# Fitting a minibinder to a rhodanese domain

A methionine sits beside three arginines on one helix of our target, a rhodanese domain-containing protein from Coemansia. It makes a greasy spot on a charged surface, and a 67-residue minibinder lays two helices across it.

Target sequence: MLAENSLSLDQIREIEKTGTFNKLKVTLLDVRTSEEVKGGRIEKAVNVPVGELEQDLALAPDLFKKKYGFNLPTHDSKTEALLVYCKSGMRTRRAIDILSKREYKNNLYAYFGGWDEYSNPNTN

Starting binder: GLSPSLIEDIESALLYIGDNPNMESVVYLKNFIAYVKKNPPKDPEDTKRVIDFLEEVLKKLEDYVNQ

The predicted pose of the binder on its target:
């Protein structure tokens, strides 16, 4: 479980700028609903709502890409990382659990501050 | 009415707790309850219903974990 190892806002800003973390190419995964993402998301984040994530991770890569327009890094990638966030961190914990059951471990990261912190950094 | 994001948060919390009935989920649920208290629904009756429900879930989870 990576719950206590949340990345900071400063780290998220650096990832936005460089596309990398610990020399890995980062895919930012927003697990909010598609309606919420219409109101804004972290730059270049891809969206898979947490309510669809568990079932859709079972799709063959071609079908996943047809549905979403992208593929996620594989759980065993040595060059790519998956970084998950939501609004407040609550759905992120569920998403991390789902991904861990799909063997994601060493290339899986979380930003528990989420869209709330990212979009309103002065209100904490 | 409850916001769509709060409904999604509640659903995700219940699913996570159901899959992980352990002390980590007790801490998680306590943090979620605190979050709802700081960011309550606009309707005080909705606020009371949500908090009462989550507190009941917390009590049942705590009883289970402490068995």
């Amino acid at each position: 479980m990576l719950a206590e190892n949340s990345l900071s806002l400063d780290q998220i800003r650096e990832i936005e700028k460089t596309g990398t973390f610990n020399k890995l190419k980062v895919t930012l995964l927003d697990v909010r609903t598609s309606e919420e993402v219409k109101g804004g998301r972290i730059e270049k984040a891809v969206n898979v709502p947490v309510g669809e994530l568990e079932q859709d991770l079972a799709l063959a890569p071609d079908l996943f890409k047809k549905k979403y327009g992208f593929n996620l890094p594989t759980h065993d990638s040595k060059t790519e990382a998956l970084l998950v966030y939501c609004k407040s961190g609550m759905r992120t914990r569920r998403a991390i659990d789902i991904l861990s059951k799909r063997e994601y471990k060493n290339n899986l990261y979380a930003y528990f501050g989420g869209w709330d912190e990212y979009s309103n950094p002065n209100t904490n | 009415g409850l916001s769509p994001s709060l409904i999604e948060d509640i659903e995700s919390a219940l699913l996570y707790i159901g899959d992980n009935p352990n002390m980590e989920s007790v801490v998680y649920l306590k943090n979620f309850i605190a979050y709802v208290k700081k960011n309550p629904p606009k309707d005080p009756e909705d606020t009371k219903r949500v908090i009462d429900f989550l507190e009941e879930v917390l009590k049942k989870l705590e009883d289970y974990v402490n068995q």

All structures and binding effects here are computed rather than measured, so they may be mistaken. Each candidate makes replacements in the binder and is compared with the parent, the best design so far.

## N20→Y

Binder N20, in a loop, hydrogen bonds to target D97. With tyrosine there, the candidate is predicted to bind more weakly.

Y20 keeps the bond and rests against D97, while binder Y16 trades target R94 for L2. The larger ring may disturb nearby packing.

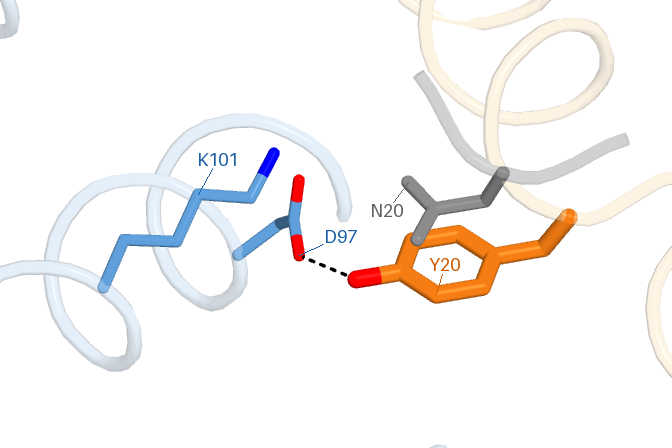
N20→Y near target D97 and K101, with the old side chain gray, the new one orange and target residues blue. Throughout, dashed lines are the polar contacts of just the one model drawn; the text follows the consensus of the predictions, so the two can differ.

## E8→L and D9→Y

On the binder's first helix, E8 touches target T33 and R91, while D9 touches M90 and forms a salt bridge with R91. Predicted affinity decreases sharply.

The model cannot place this candidate reliably. Removing two acids beside an arginine is a plausible cause, though their effects cannot be separated.

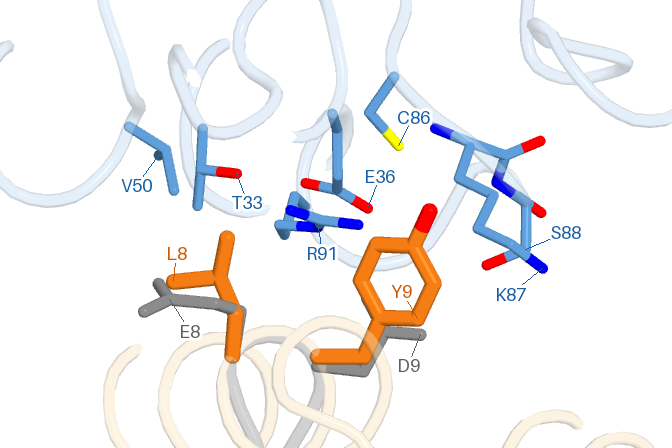
E8→L and D9→Y laid onto the parent's pose, near target T33, K87 and R91.

## E8→Y

Here only E8, the neighbor of target T33 and R91, changes. The replacement is expected to hurt.

Tyrosine reaches both residues too, so the cost probably lies in added bulk or lost negative charge.

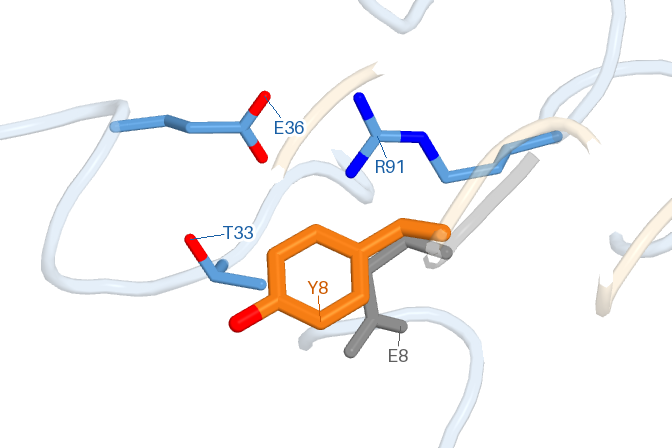
E8→Y beside target T33, E36 and R91.

## S5→I and D9→Y

Binder S5 lies against target K87, one turn before D9 pairs with target R91. This candidate is far less likely to bind, by the model.

No dependable arrangement emerges. D9→Y again removes a salt bridge, although isoleucine may contribute.

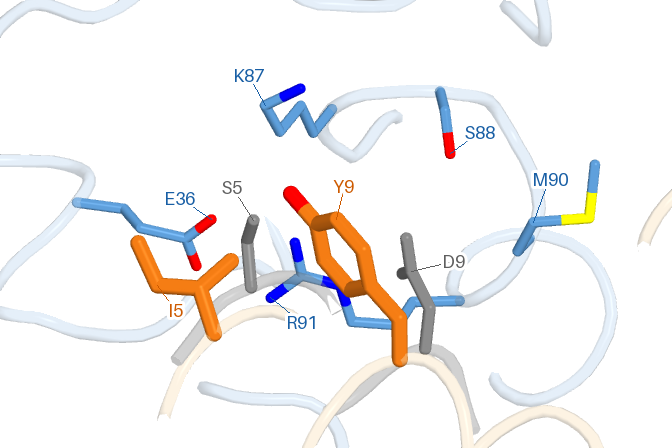
S5→I and D9→Y overlaid on the parent's pose, near target K87, M90 and R91.

## D9→Y and D19→H

Both aspartates form salt bridges: D9 with target R91, and D19 with target R94 and K101, despite the like charge of nearby D97. The pair of replacements is predicted to bind much more weakly.

Its position on the target is uncertain, perhaps because the helix loses two charged anchors. Every candidate containing D9→Y has fared much worse, but none isolates it.

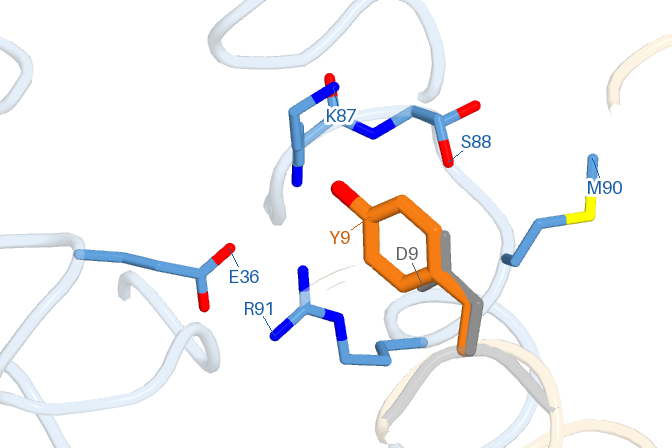
D9→Y on the parent's pose, facing target S88, M90 and R91.

## S5→Q

Glutamine replaces the small serine that touches target K87. Predicted affinity decreases steeply.

Q5 meets target E36 instead. That shift alone hardly explains so large a loss, but the start of this helix may have little room for a long side chain.

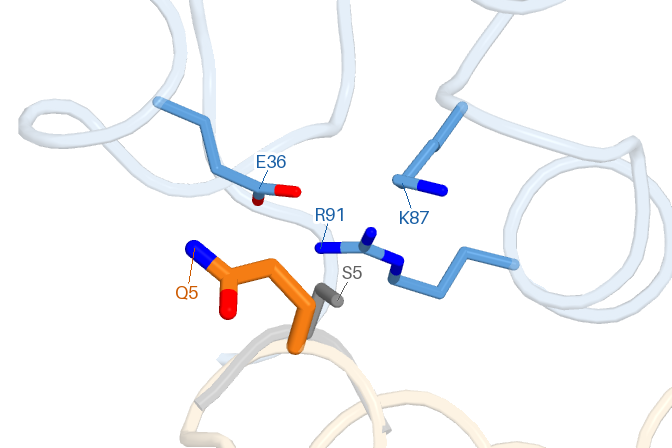
S5→Q among target E36, K87 and R91.

## E8→R

This replacement reverses the charge next to target T33 and R91. It is expected to hurt badly.

Arginine keeps both contacts, yet does worse than tyrosine did. Repulsion from R91 probably adds to the cost of bulk.

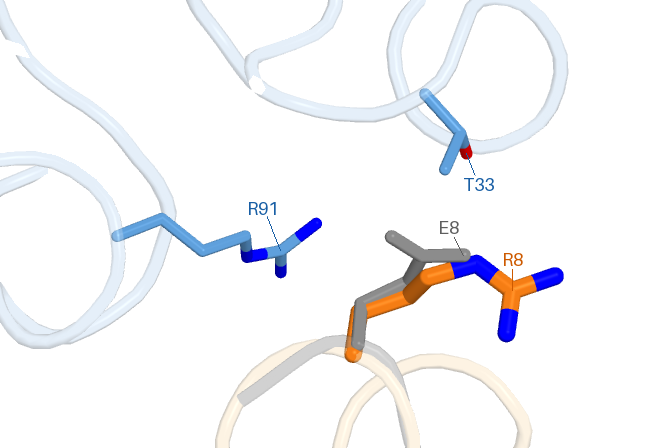
E8→R next to target T33 and R91.

## S12→N, E24→F, N31→W and Y35→K

Binder S12 nestles against target R91 and R94. On the second helix, E24 grazes target M1 and R93, N31 grazes M90, and Y35 touches S88 while hydrogen bonding to K87 and D116. By the model, the candidate is much less likely to bind.

It has no trustworthy placement. Lysine at 35 would give up the tyrosine's bonds and bring positive charge toward target K87, but any of the four could matter.

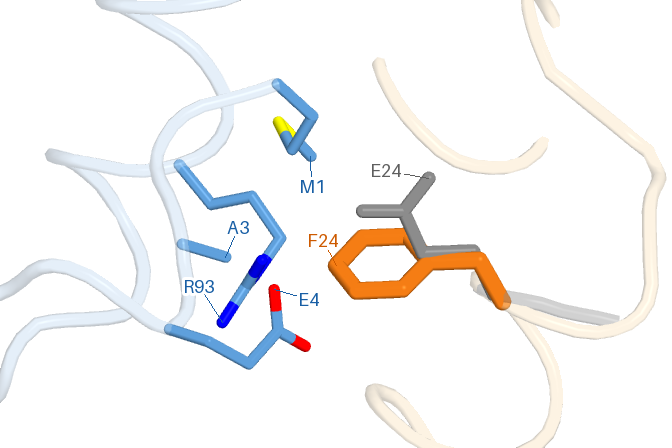
E24→F laid onto the parent's pose, near target M1 and R93.

## S12→E and Y16→D

Binder S12 contacts target R91 and R94, and the Y16 ring lies across target R93, R94 and D97. With acids at both positions, predicted affinity decreases greatly.

The model finds no convincing fit. Acids seem natural partners for arginines, but glutamate may crowd position 12, and aspartate lacks a ring's broad packing surface.

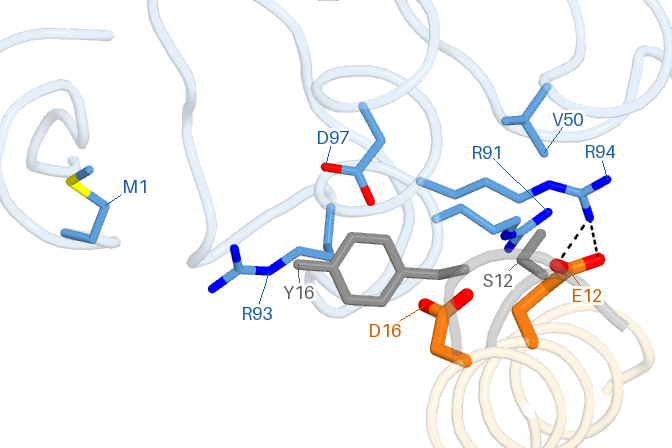
S12→E and Y16→D with target R91, R93, R94 and D97.

## S5→Y, E8→D, L15→K and D19→R

Along the first helix, S5 meets target K87, E8 meets T33 and R91, L15 leans on R94, and D19 pairs with R94 and K101. Together, the replacements are expected to hurt severely.

The binding geometry is unresolved. Two new positive charges facing target R94 are one likely problem.

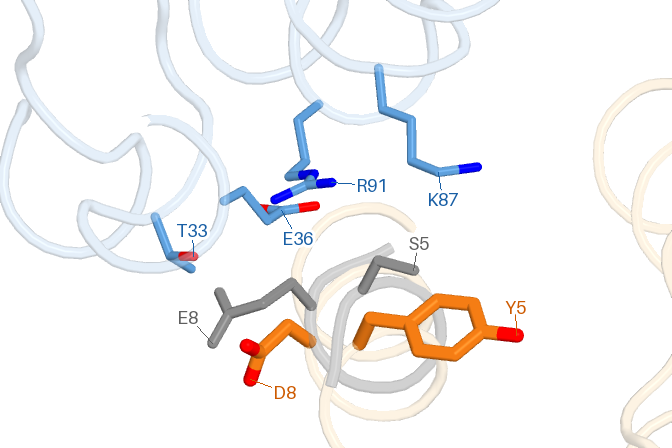
S5→Y and E8→D on the parent's pose, near target T33, K87 and R91.

## E8→A and F32→Y

Binder E8 lies against target T33 and R91, and F32 against M90. This candidate is predicted to bind more tightly and becomes the parent.

A8 still touches target R91, and Y32 stays on M90. Binder A13 now reaches M90 too, while Y28 leaves it and hydrogen bonds to target R93. Alanine, small and helix-friendly, may let the binder settle better, though either replacement could be responsible. The acid at 8 is evidently dispensable in this combination.

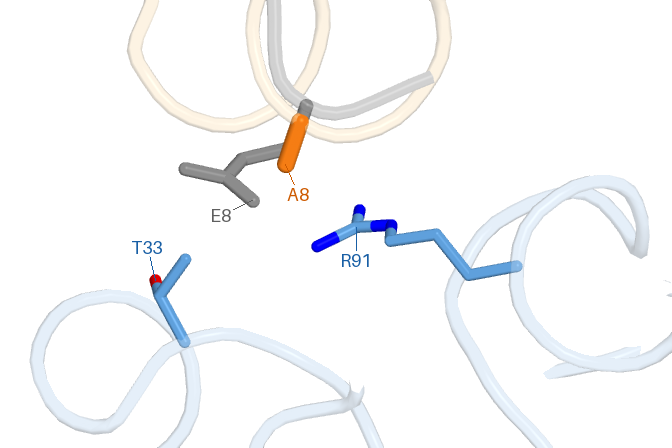
E8→A beside target T33 and R91.

## E11→V

Binder E11, on the first helix, has no lasting contact with the target. Valine makes the candidate less likely to bind, by the model.

V11 has none either, so contacts do not explain the result.

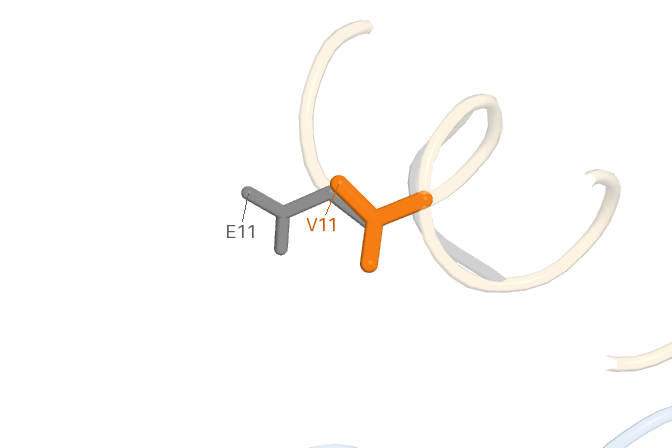
E11→V, with no target residue close enough to draw.

## N31→Q

In this parent, N31 has no stable partner on the target. Predicted affinity increases with glutamine, and the replacement is carried forward.

Q31 only brushes target R93. Its extra reach may help, as may its greater preference for helices.

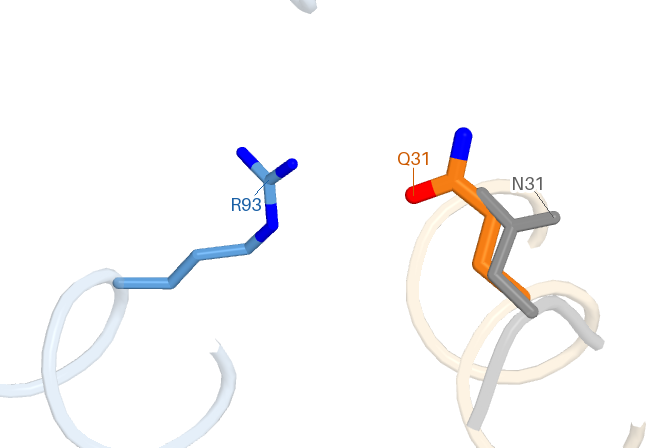
N31→Q near target R93.

## P4→K, E11→V, G18→R and S25→A

None of these four binder residues consistently touches the target. The candidate is more likely to bind, by the model, and becomes the parent.

The contacts do not show why: R18 sits near the like charge of target R94, and binder Y16 loses touch with R94. Replacing glycine and serine may steady the helices. E11→V, unfavorable alone, is carried along without evidence that it helps.

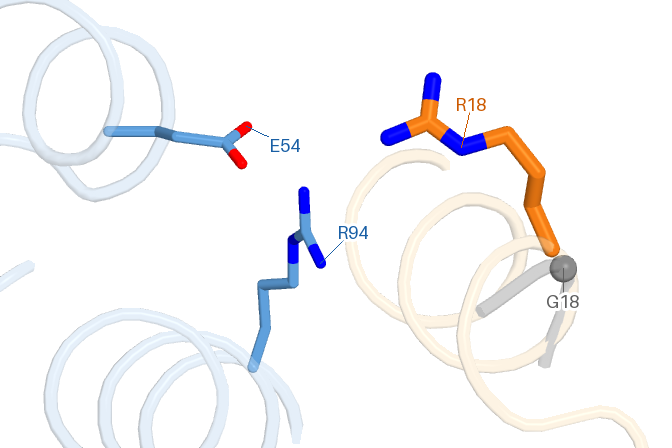
G18→R near target E54 and R94.

## L15→V, D19→E, Y28→P and Y32→D

Binder L15 and D19 engage target R94, Y28 bonds to R93, and Y32 covers M90. The candidate is predicted to bind far more weakly.

It cannot be positioned with confidence. Proline probably disrupts the second helix, and aspartate is a poor partner for methionine.

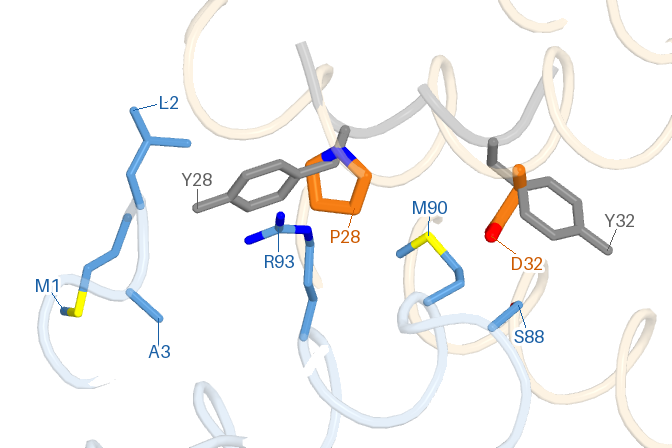
Y28→P and Y32→D overlaid on the parent's pose, near target M90 and R93.

## S5→H and L15→V

Binder S5 now rests on target E36, and L15 on R94. With these replacements, predicted affinity decreases.

H5 touches target E36 and K87, and V15 still reaches R94. Binder S12 gains a hydrogen bond to R94 and two like-charge encounters disappear, but D19 loses its salt bridge. That loss, or bulk at position 5, may outweigh the gains.

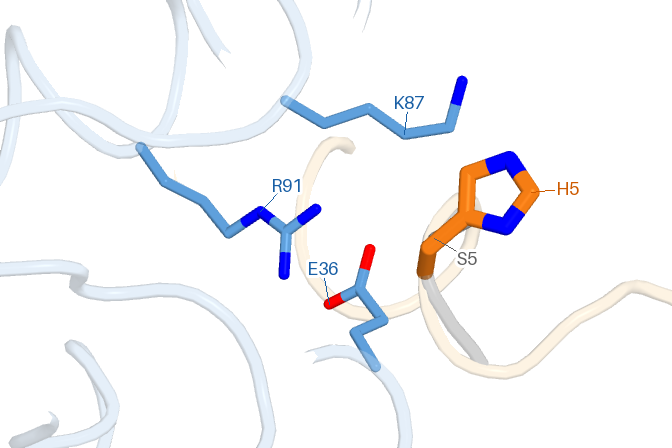
S5→H among target E36, K87 and R91.

## S5→G, N20→L, V27→P and Q31→Y

Binder S5 touches target E36, N20 hydrogen bonds to D97, and Q31 now bonds to R93, while V27 has no regular partner. The combination is expected to hurt greatly.

No reliable complex is predicted. Losing two polar contacts and putting proline inside a helix could both contribute.

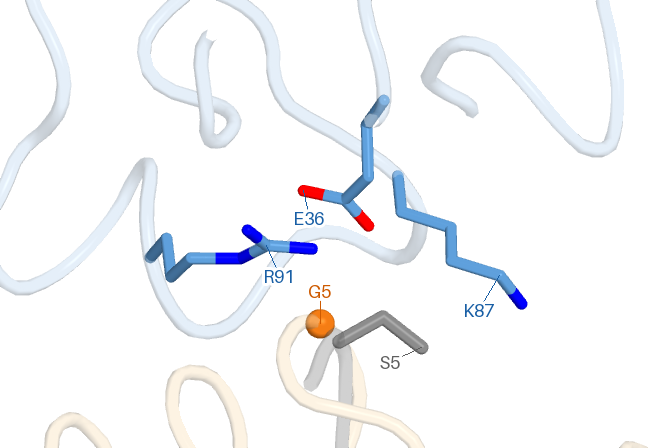
S5→G near target E36, K87 and R91.

## What this target wants

The best design carries P4→K, E8→A, E11→V, G18→R, S25→A, N31→Q and F32→Y. It is predicted to bind much more tightly than the start, with a confidently modelled interface.

Final binder: GLSKSLIADIVSALLYIRDNPNMEAVVYLKQYIAYVKKNPPKDPEDTKRVIDFLEEVLKKLEDYVNQ

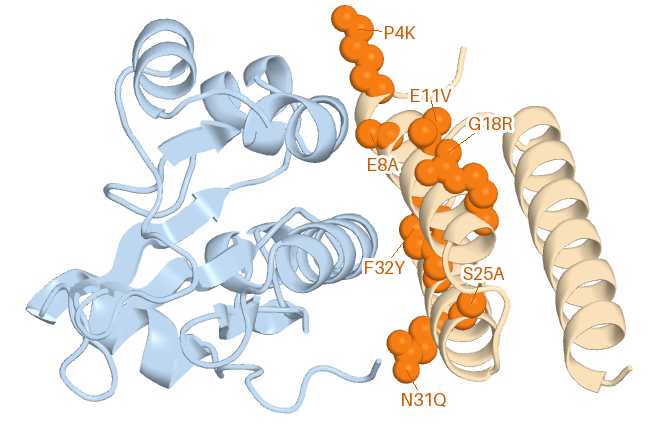
The final complex, with the target pale blue, the binder pale orange and side chains that differ from the start as orange spheres.

The predictions favor aspartates at binder positions 9 and 19, paired with target R91 and R94, and small side chains at 5, 8 and 12. Target M90 is covered by binder A13 and an aromatic ring at 32, while L15 supplies a nonpolar surface for target R94.

Binder tyrosines combine packing with polar chemistry: Y16 lies on target R93 and D97, Y28 bonds to R93, and Y35 bonds to K87 and D116. The binder amides N20 and Q31 add hydrogen bonds to target D97 and R93, respectively.

Many of these preferences are inferred from grouped replacements and remain tentative. The predictions argue against bulk at 5 or 8, positive charge facing target R91, trading interface rings for charged side chains, and proline within the second helix.